# Residue replacements in a minibinder directed at Thermotoga Csm2

The starting design is a helical minibinder of 78 residues, set against a helical face of the CRISPR system Cms protein Csm2 from Thermotoga.

Target sequence: MEKENISLKKDVKELVREAERLSQELKKLKLNTTQLRKFHGYLTKIWSKYIYRKNEYSDHPEVFRKEILDDIHFMKIFLAYQVGRGQSGVEKLKETLEPLIDEIENGKDFEKFKKFYDAIVAYHKFYLSKENSEEDK

Starting binder sequence: SSRRRKEVEAEIDDLVDEVVDELDDPSEIRPLILELIELLDLLEKGASPEDIQRALQEVQKEFDALIAKQEEERRRRQ

Structure prediction before any mutation:
Amino acid sequence: MEKENISLKKDVKELVREAERLSQELKKLKLNTTQLRKFHGYLTKIWSKYIYRKNEYSDHPEVFRKEILDDIHFMKIFLAYQVGRGQSGVEKLKETLEPLIDEIENGKDFEKFKKFYDAIVAYHKFYLSKENSEEDK
Amino acid sequence: SSRRRKEVEAEIDDLVDEVVDELDDPSEIRPLILELIELLDLLEKGASPEDIQRALQEVQKEFDALIAKQEEERRRRQ
């Protein structure tokens, strides 16, 4: 249970809980908010491309794999680049995201990944604010 | 020199950021980022900073051309 890896096979409620836990961990590792946003920016460009033709990709997963999947897998290369630049906390982000990226085979998988990453971004901002409030207490 | 190498590395990192920020199409972003990563690898392996900076100027030209194409497409749609 506690040692289980995060997977896109989990329902969205579980993925959101895992995103919360990861966000707390990334905060402790001092992940730069800017780096988290860079990955989010790139992911958003892929998402826009996907959403534009969502129904086609839903009906034809092979078209999704041919047209979108390379863009998604490039995130692994970008993460490796950021780790090579010695960026704090990016190694944990890479370790978590790479297996999930490898699980993406269709649009529904990609939608779950997008929700997971969006949740990480949202919780990261939340825990920055919450941590400051608790210090004031 | 170590200082010169770090300056060229920073220039490469800056262009990576700009490519990701300014280009809309992931399929155009990917090859540019791969070229830039390759330049960093060559620099780490001892390539002269001057040679790498010259190659970086060529990547800059490629990026500028893609931006110009993107801006023309945006105007055509207006």
């Amino acid at each position: 249970m506690e040692k289980e890896n995060i997977s896109l096979k989990k329902d969205v409620k579980e993925l959101v809980r895992e995103a919360e836990r990861l966000s707390q961990e990334l905060k402790k590792l001092k992940l730069n908010t800017t780096q988290l946003r860079k990955f989010h920016g790139y992911l958003t460009k892929i998402w826009s491309k996907y959403i534009y033709r969502k129904n086609e990709y839903s009906d034809h997963p092979e078209v999704f794999r041919k047209e979108i999947l390379d863009d998604i897998h490039f995130m692994k290369i970008f993460l490796a680049y950021q780790v090579g630049r010695g960026q704090s906390g990016v190694e944990k982000l890479k370790e978590t995201l790479e297996p999930l990226i490898d699980e993406i085979e269709n649009g529904k998988d990609f939608e779950k990944f997008k929700k997971f990453y969006d949740a990480i971004v949202a919780y990261h901002k939340f825990y920055l604010s919450k941590e400051n409030s608790e210090e004031d207490k | 020199s170590s200082r010169r190498r770090k300056e060229v590395e920073a220039e490469i990192d800056d262009l990576v950021d700009e490519v990701v920020d300014e280009l809309d199409d992931p399929s155009e972003i990917r090859p540019l980022i791969l070229e830039l990563i390759e330049l960093l690898d060559l620099l780490e392996k001892g390539a002269s900073p001057e040679d790498i900076q010259r190659a970086l100027q060529e990547v800059q030209k490629e990026f500028d051309a893609l931006i110009a194409k993107q801006e023309e497409e945006r105007r055509r749609r207006q």

All structures and binding outcomes described here are computed, and none has been measured.

On binder helix 1, Glu9 and Asp13 form salt bridges with target Arg85, and Asp17 forms one with target Lys38. Asp13 also hydrogen-bonds to target Tyr81, while Val16 and Val20 rest on target Tyr81 and Phe78, respectively. Binder Val20, Asp21 and the loop residue Leu23 make backbone hydrogen bonds to target Lys45.

On binder helix 2, Pro26 and Ile29 lie against target Tyr42 and Lys45, and Arg30 pairs with target Asp71. Arg30, Ile33 and Leu34 gather around target Phe74, and Ile37 and Leu40 meet target Tyr81. Each design is compared with its parent, the best design up to that point.

## 1. Leu23Tyr and Ile33Trp

With Leu23Tyr and Ile33Trp, predicted affinity decreases sharply. In the parent, loop residue Leu23 bonds through its backbone to target Lys45, and Ile33 on helix 2 lies against target Phe74. The variant cannot be placed reliably on the target. Tryptophan may be too bulky beside Phe74, or tyrosine may distort the loop. Neither is kept.

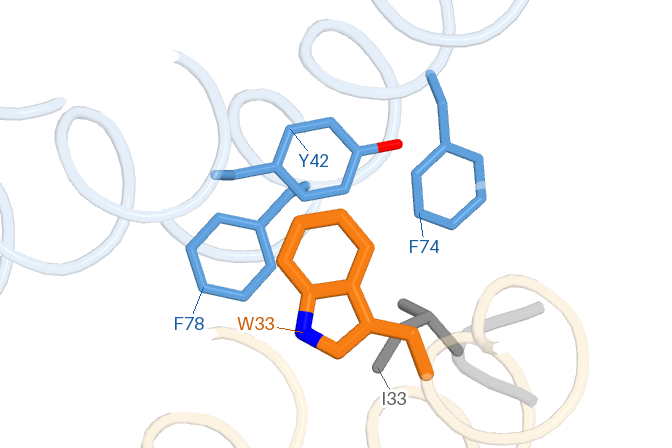
Ile33Trp near target Tyr42, Phe74 and Phe78, with the old side chain in gray, the new one in orange and target residues in blue. In every panel, a dashed line is a polar contact in that particular model; only those that persist from model to model count as bonds in the text.

## 2. Ile29Val

The Ile29Val design is expected to be a weaker binder. Isoleucine on helix 2 touches target Tyr42 and Lys45, whereas valine, a carbon shorter, reaches only Tyr42. The backbone hydrogen bond from binder Asp21 to Lys45 also disappears, suggesting that isoleucine helps hold the lysine in position. Ile29 stays.

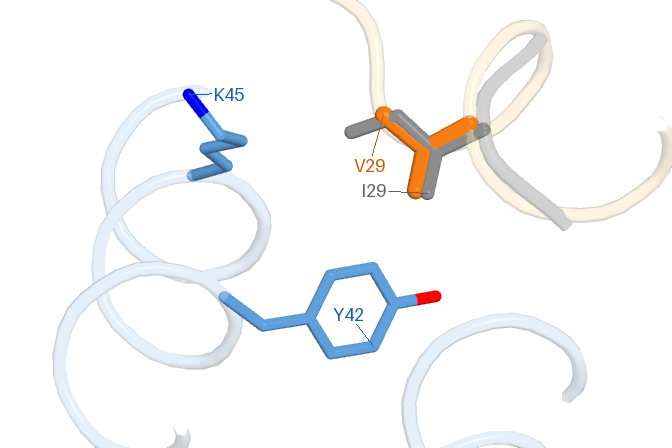
Ile29Val beside target Tyr42 and Lys45.

## 3. Arg30Leu and Leu34Ile

Together, Arg30Leu and Leu34Ile are predicted to be severely damaging. On the parent's helix 2, Arg30 pairs with target Asp71 and leans on Phe74, while Leu34 covers target Phe74 and Ile77. No dependable complex emerges for the variant. Leucine cannot form the salt bridge, and isoleucine branches closer to the backbone than Leu34 does, so either could be responsible. The parent is retained.

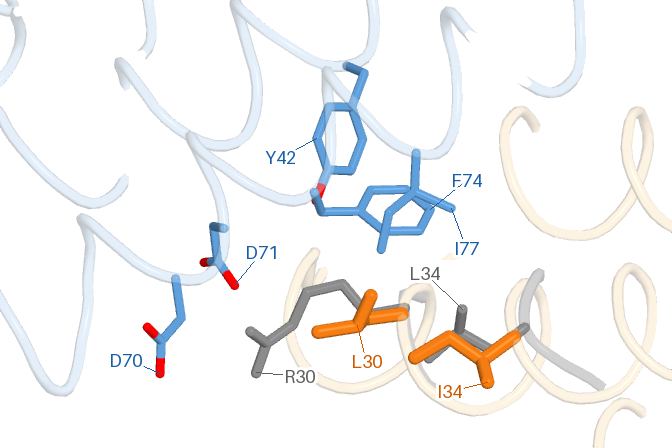
Arg30Leu and Leu34Ile with target Tyr42, Asp70, Asp71, Phe74 and Ile77.

## 4. Glu22Lys and Ile33Ala

Predicted affinity increases with Glu22Lys and Ile33Ala. Position 22 on helix 1 only grazes target Lys45 with either charge, and alanine at 33 still contacts target Phe74. Target Arg85 loses its salt bridge with binder Glu9, but gains one with Asp17 and packs against Asp13. A smaller residue at 33 may let the helices settle differently, although the lysine could also contribute. This design becomes the parent.

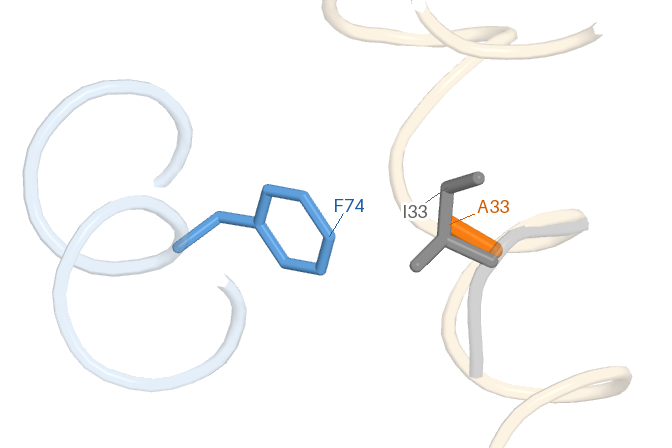
Ile33Ala next to target Phe74.

## 5. Val16Leu

Val16Leu gives a much lower predicted affinity. Valine on helix 1 contacts target Tyr81, and leucine extends to Phe78 as well, but the salt bridge between binder Asp17 and target Arg85 is lost. The longer side chain may nudge the helix out of position, costing more than the added hydrophobic contact returns. Val16 is kept.

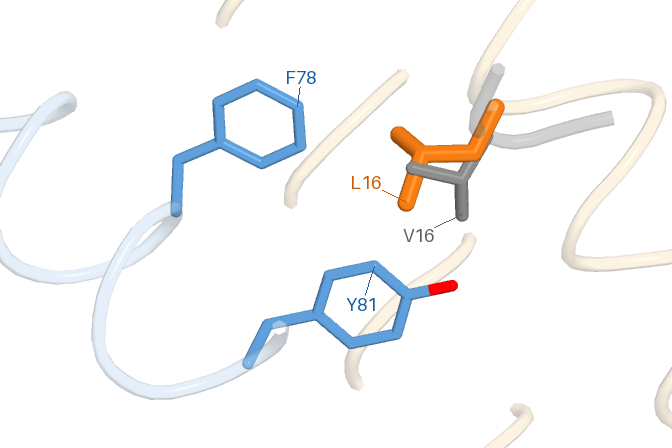
Val16Leu against target Phe78 and Tyr81.

## 6. Glu44Lys

The design carrying Glu44Lys is expected to be a stronger binder. Glutamate at this helix 2 position has no persistent target contact, and lysine merely brushes target Gly84. So faint a contact hardly explains the gain, which might instead reflect the acidic binder's reduced negative charge. Lys44 is carried forward.

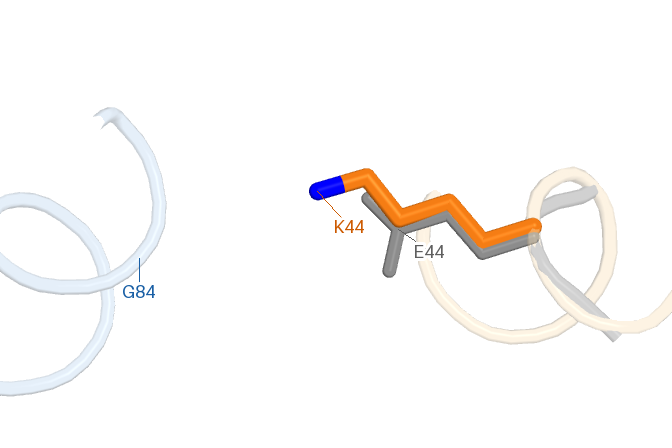
Glu44Lys near target Gly84.

## 7. Gln57Asn

Gln57Asn is predicted to be tolerated, with essentially no change. Neither amide makes lasting contact with the target from this position on helix 3, which probably explains why shortening it matters so little. The parent keeps Gln57.

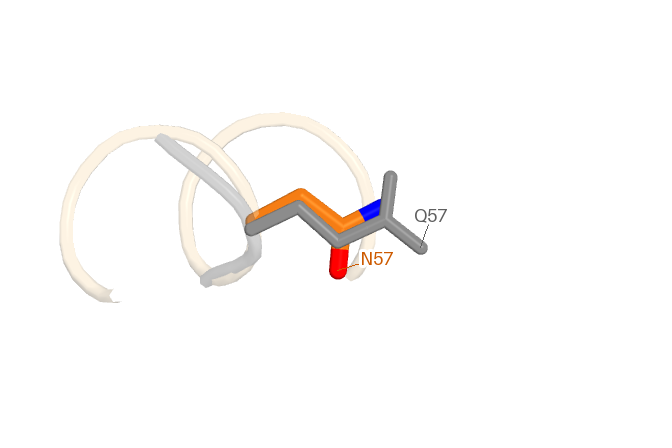
Gln57Asn, with no target residue close enough to be drawn.

## 8. Asp24Ala and Arg30Ile

Combining Asp24Ala with Arg30Ile lowers predicted affinity. Loop position 24 only skims target Lys45 before and after. Ile30 still lies against target Asp71 and Phe74, but lacks the arginine's salt bridge to Asp71 and its contact with Asp70. A nonpolar group facing an acidic patch is the likelier cause, consistent with design 3, though neither design changes Arg30 alone. Both replacements are dropped.

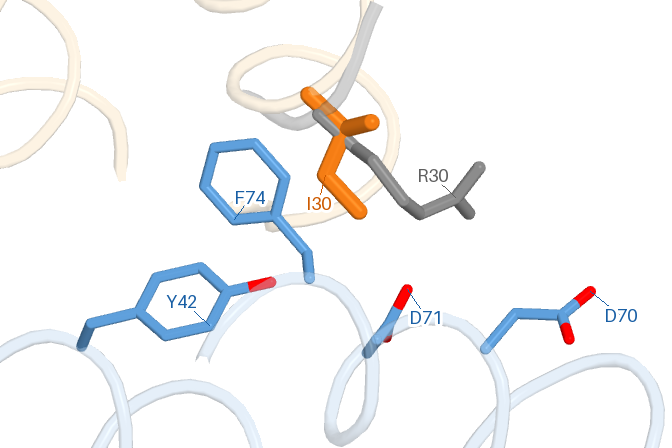
Arg30Ile with target Tyr42, Asp70, Asp71 and Phe74.

## 9. Asp21Glu and Ala33Leu

Asp21Glu with Ala33Leu is expected to yield a weaker binder. Glu21 on helix 1 preserves the backbone hydrogen bond to target Lys45, and Leu33 touches target Phe78 in addition to Phe74. However, binder Pro26, Arg30 and Leu34 lose their packing against target Tyr42, Asp70 and Ile77, respectively. These losses along helix 2 suggest that leucine props the helix away from the surface. The parent stands.

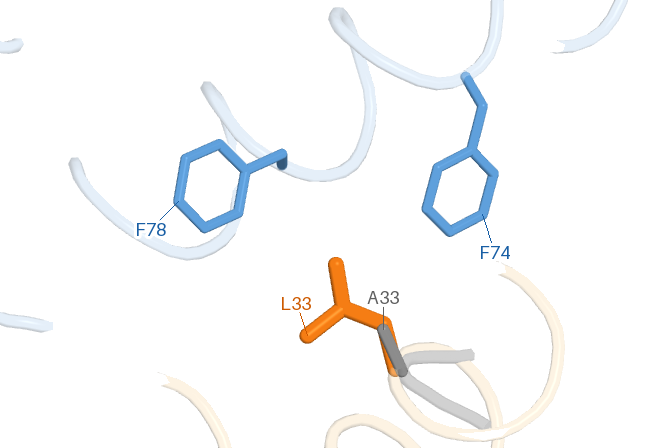
Ala33Leu beside target Phe74 and Phe78.

## 10. Val16Ile and Gln60Ala

Predicted affinity is about the same after Val16Ile and Gln60Ala. Ile16 rests on target Tyr81 as valine does, and position 60 on helix 3 remains out of steady contact. Isoleucine shares valine's branching at the β-carbon, while the leucine of design 5 does not, so shape appears to matter more than size here. Neither replacement is adopted.

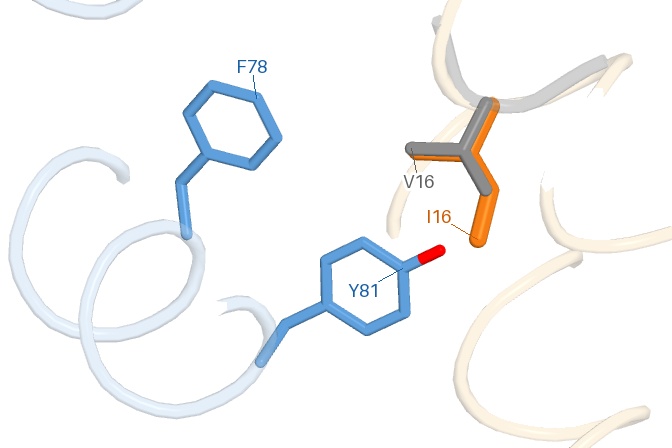
Val16Ile near target Phe78 and Tyr81.

## 11. Asp13Tyr and Asp17Glu

The pair Asp13Tyr and Asp17Glu is predicted to be damaging. On helix 1, Tyr13 lies against target Tyr81 and Arg85 but forfeits aspartate's hydrogen bond and salt bridge to them. Glu17 keeps the salt bridges to target Lys38 and Arg85, adding packing on Lys38 and a hydrogen bond to Gln82. The loss therefore seems more likely to come from position 13. The aspartates remain.

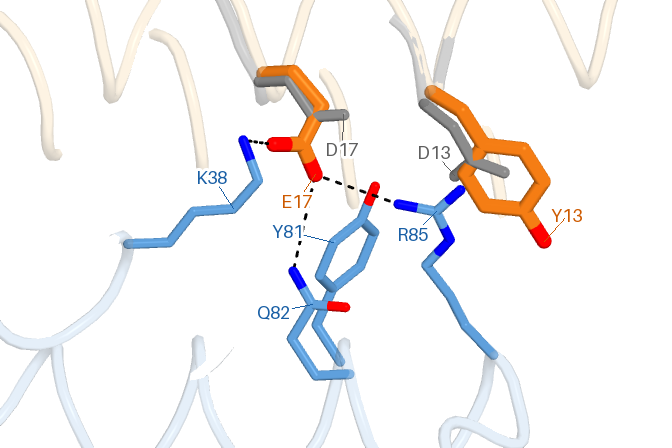
Asp17Glu and Asp13Tyr with target Lys38, Tyr81, Gln82 and Arg85.

## 12. Pro31Gly and Glu62Gln

Pro31Gly and Glu62Gln are jointly predicted to be advantageous. Neither position, on helices 2 and 3 respectively, contacts the target steadily before or after. Nearby, binder Pro26 gains a backbone hydrogen bond to target Tyr42, and binder Ser27 now hydrogen-bonds to target Lys49 and Asp71, while binder Val20 loses contact with Tyr42. Removing a proline may let the start of helix 2 seat better, but the lost negative charge at 62 could also matter. This design is the new parent.

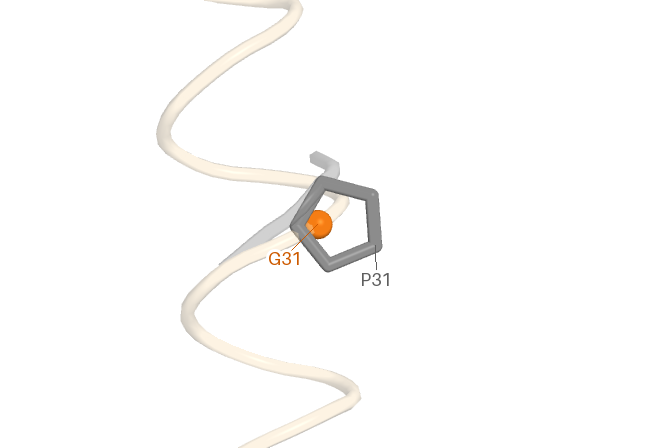
Pro31Gly, with no target residue near enough to be shown.

## 13. Leu23Glu and Ala33Ile

Predicted affinity is far lower with Leu23Glu and Ala33Ile. The parent's Leu23 bonds through its backbone to target Lys45 and Ala33 meets target Phe74, but the variant's placement is too uncertain to assign contacts. Since the starting design docks with Ile33, added bulk may not be the whole explanation. A charge in place of Leu23 could unsettle the loop. The parent is unchanged.

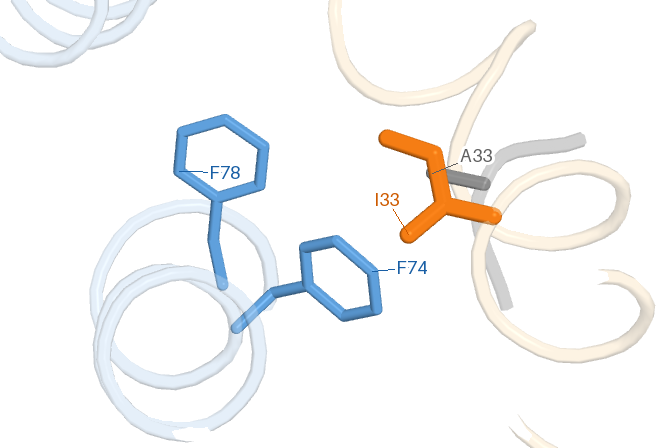
Ala33Ile near target Phe74 and Phe78.

## 14. Asp17Phe and Pro26Arg

A design with Asp17Phe and Pro26Arg is expected to be a much weaker binder. In the parent, Asp17 bridges target Lys38 and Arg85, and Pro26 nestles among target Tyr42, Lys45, Ile46, Lys49 and Asp71. The variant has no well-defined binding position. Phenylalanine cannot pair with the basic residues, and arginine brings bulk and positive charge to a snug site flanked by lysines. Both are discarded.

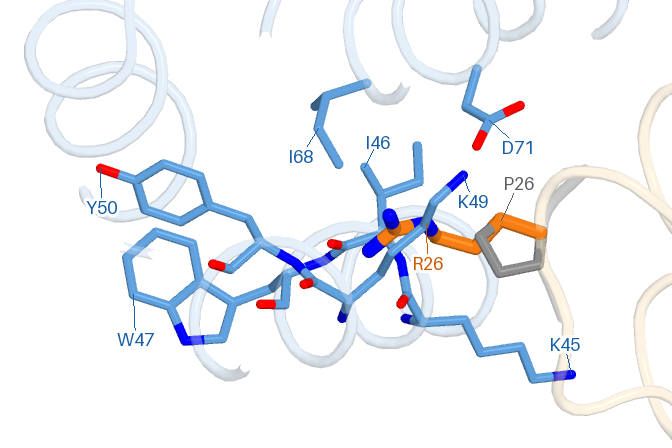
Pro26Arg, with the variant laid onto the parent's pose, among target Lys45, Ile46, Trp47, Lys49, Tyr50, Ile68 and Asp71.

## 15. Asp17Asn and Pro26Gln

Asp17Asn and Pro26Gln cause a large decrease in predicted affinity. Neutral Asn17 hydrogen-bonds to target Lys38 and Gln82 in place of the salt bridges. Gln26 bonds to the backbone of target Lys45 and still touches Lys45 and Asp71, but leaves Tyr42, Ile46 and Lys49. Binder Ser27 loses its hydrogen bonds, and binder Ile29 parts from Lys45. Binder Val20 regains target Tyr42, while binder Lys44 comes close to the like-charged target Arg85. The new hydrogen bonds apparently cannot substitute for charge pairing and proline's compact fit, and the parent is kept.

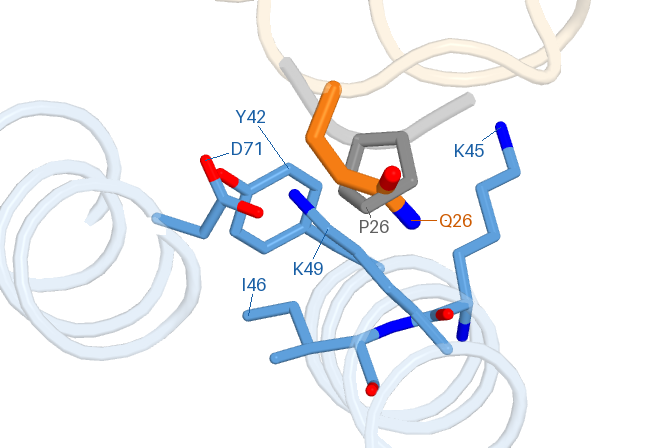
Pro26Gln with target Tyr42, Lys45, Ile46, Lys49 and Asp71.

## 16. Asp13Gln and Pro26Asn

Asp13Gln together with Pro26Asn is predicted to be highly damaging. No trustworthy arrangement is found for the complex. Glutamine lacks the charge with which Asp13 holds target Arg85, and asparagine lacks the ring that Pro26 sets against target Tyr42 and Ile46. Either loss could account for the result, and neither replacement is retained.

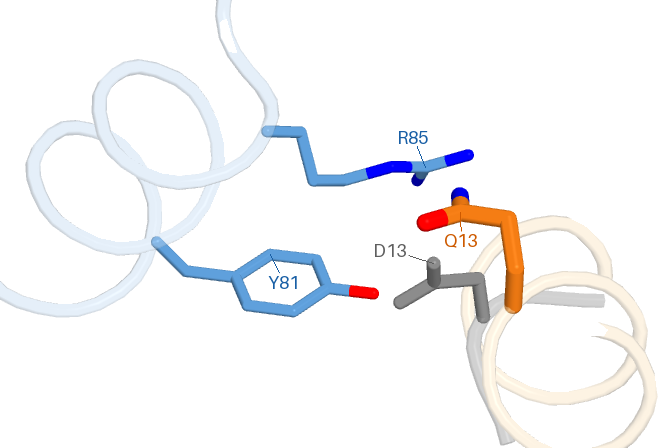
Asp13Gln, with the variant laid onto the parent's pose, beside target Tyr81 and Arg85.

## The final design and what the target favors

Design 12 is the best overall, carrying Glu22Lys, Pro31Gly, Ile33Ala, Glu44Lys and Glu62Gln. Its predicted affinity is far higher than that of the starting design, and its interface is modelled with confidence.

Final binder sequence: SSRRRKEVEAEIDDLVDEVVDKLDDPSEIRGLALELIELLDLLKKGASPEDIQRALQEVQKQFDALIAKQEEERRRRQ

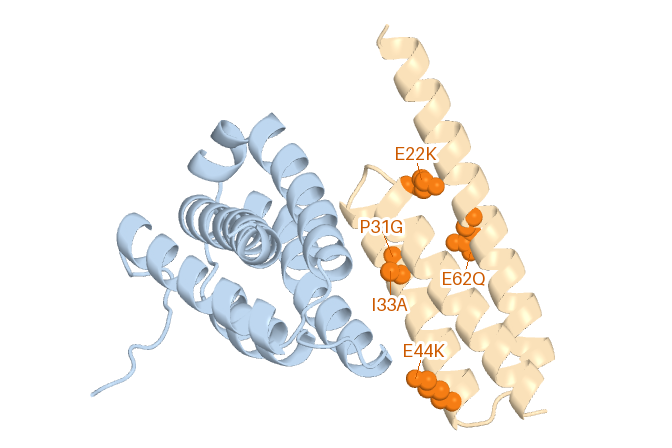
The final complex, with the target in pale blue, the binder in pale orange and side chains that differ from the start as orange spheres.

On helix 1, the predictions favor acidic residues at binder positions 13 and 17, facing target Arg85 and Lys38, and a β-branched valine or isoleucine at 16 against target Tyr81. Target Lys45 is held by backbone hydrogen bonds from binder Val20, Asp21 and Leu23, supported by the full length of Ile29.

On helix 2, they favor compact Pro26 against target Tyr42 and Ile46, Ser27 bonding to target Lys49 and Asp71, and positively charged Arg30 at target Asp70 and Asp71. A small residue at 33 and Leu34 suit target Phe74, while Ile37 and Leu40, both untested, cover target Tyr81. At the margins of the interface and beyond, the favored designs carry less negative charge and lack Pro31.

The predictions argue against leucine at 16 and valine at 29. Less certainly, because these replacements come in pairs, they also disfavor bulk at 33, replacing Leu23 or Pro26, and removing the charge at 13, 17 or 30.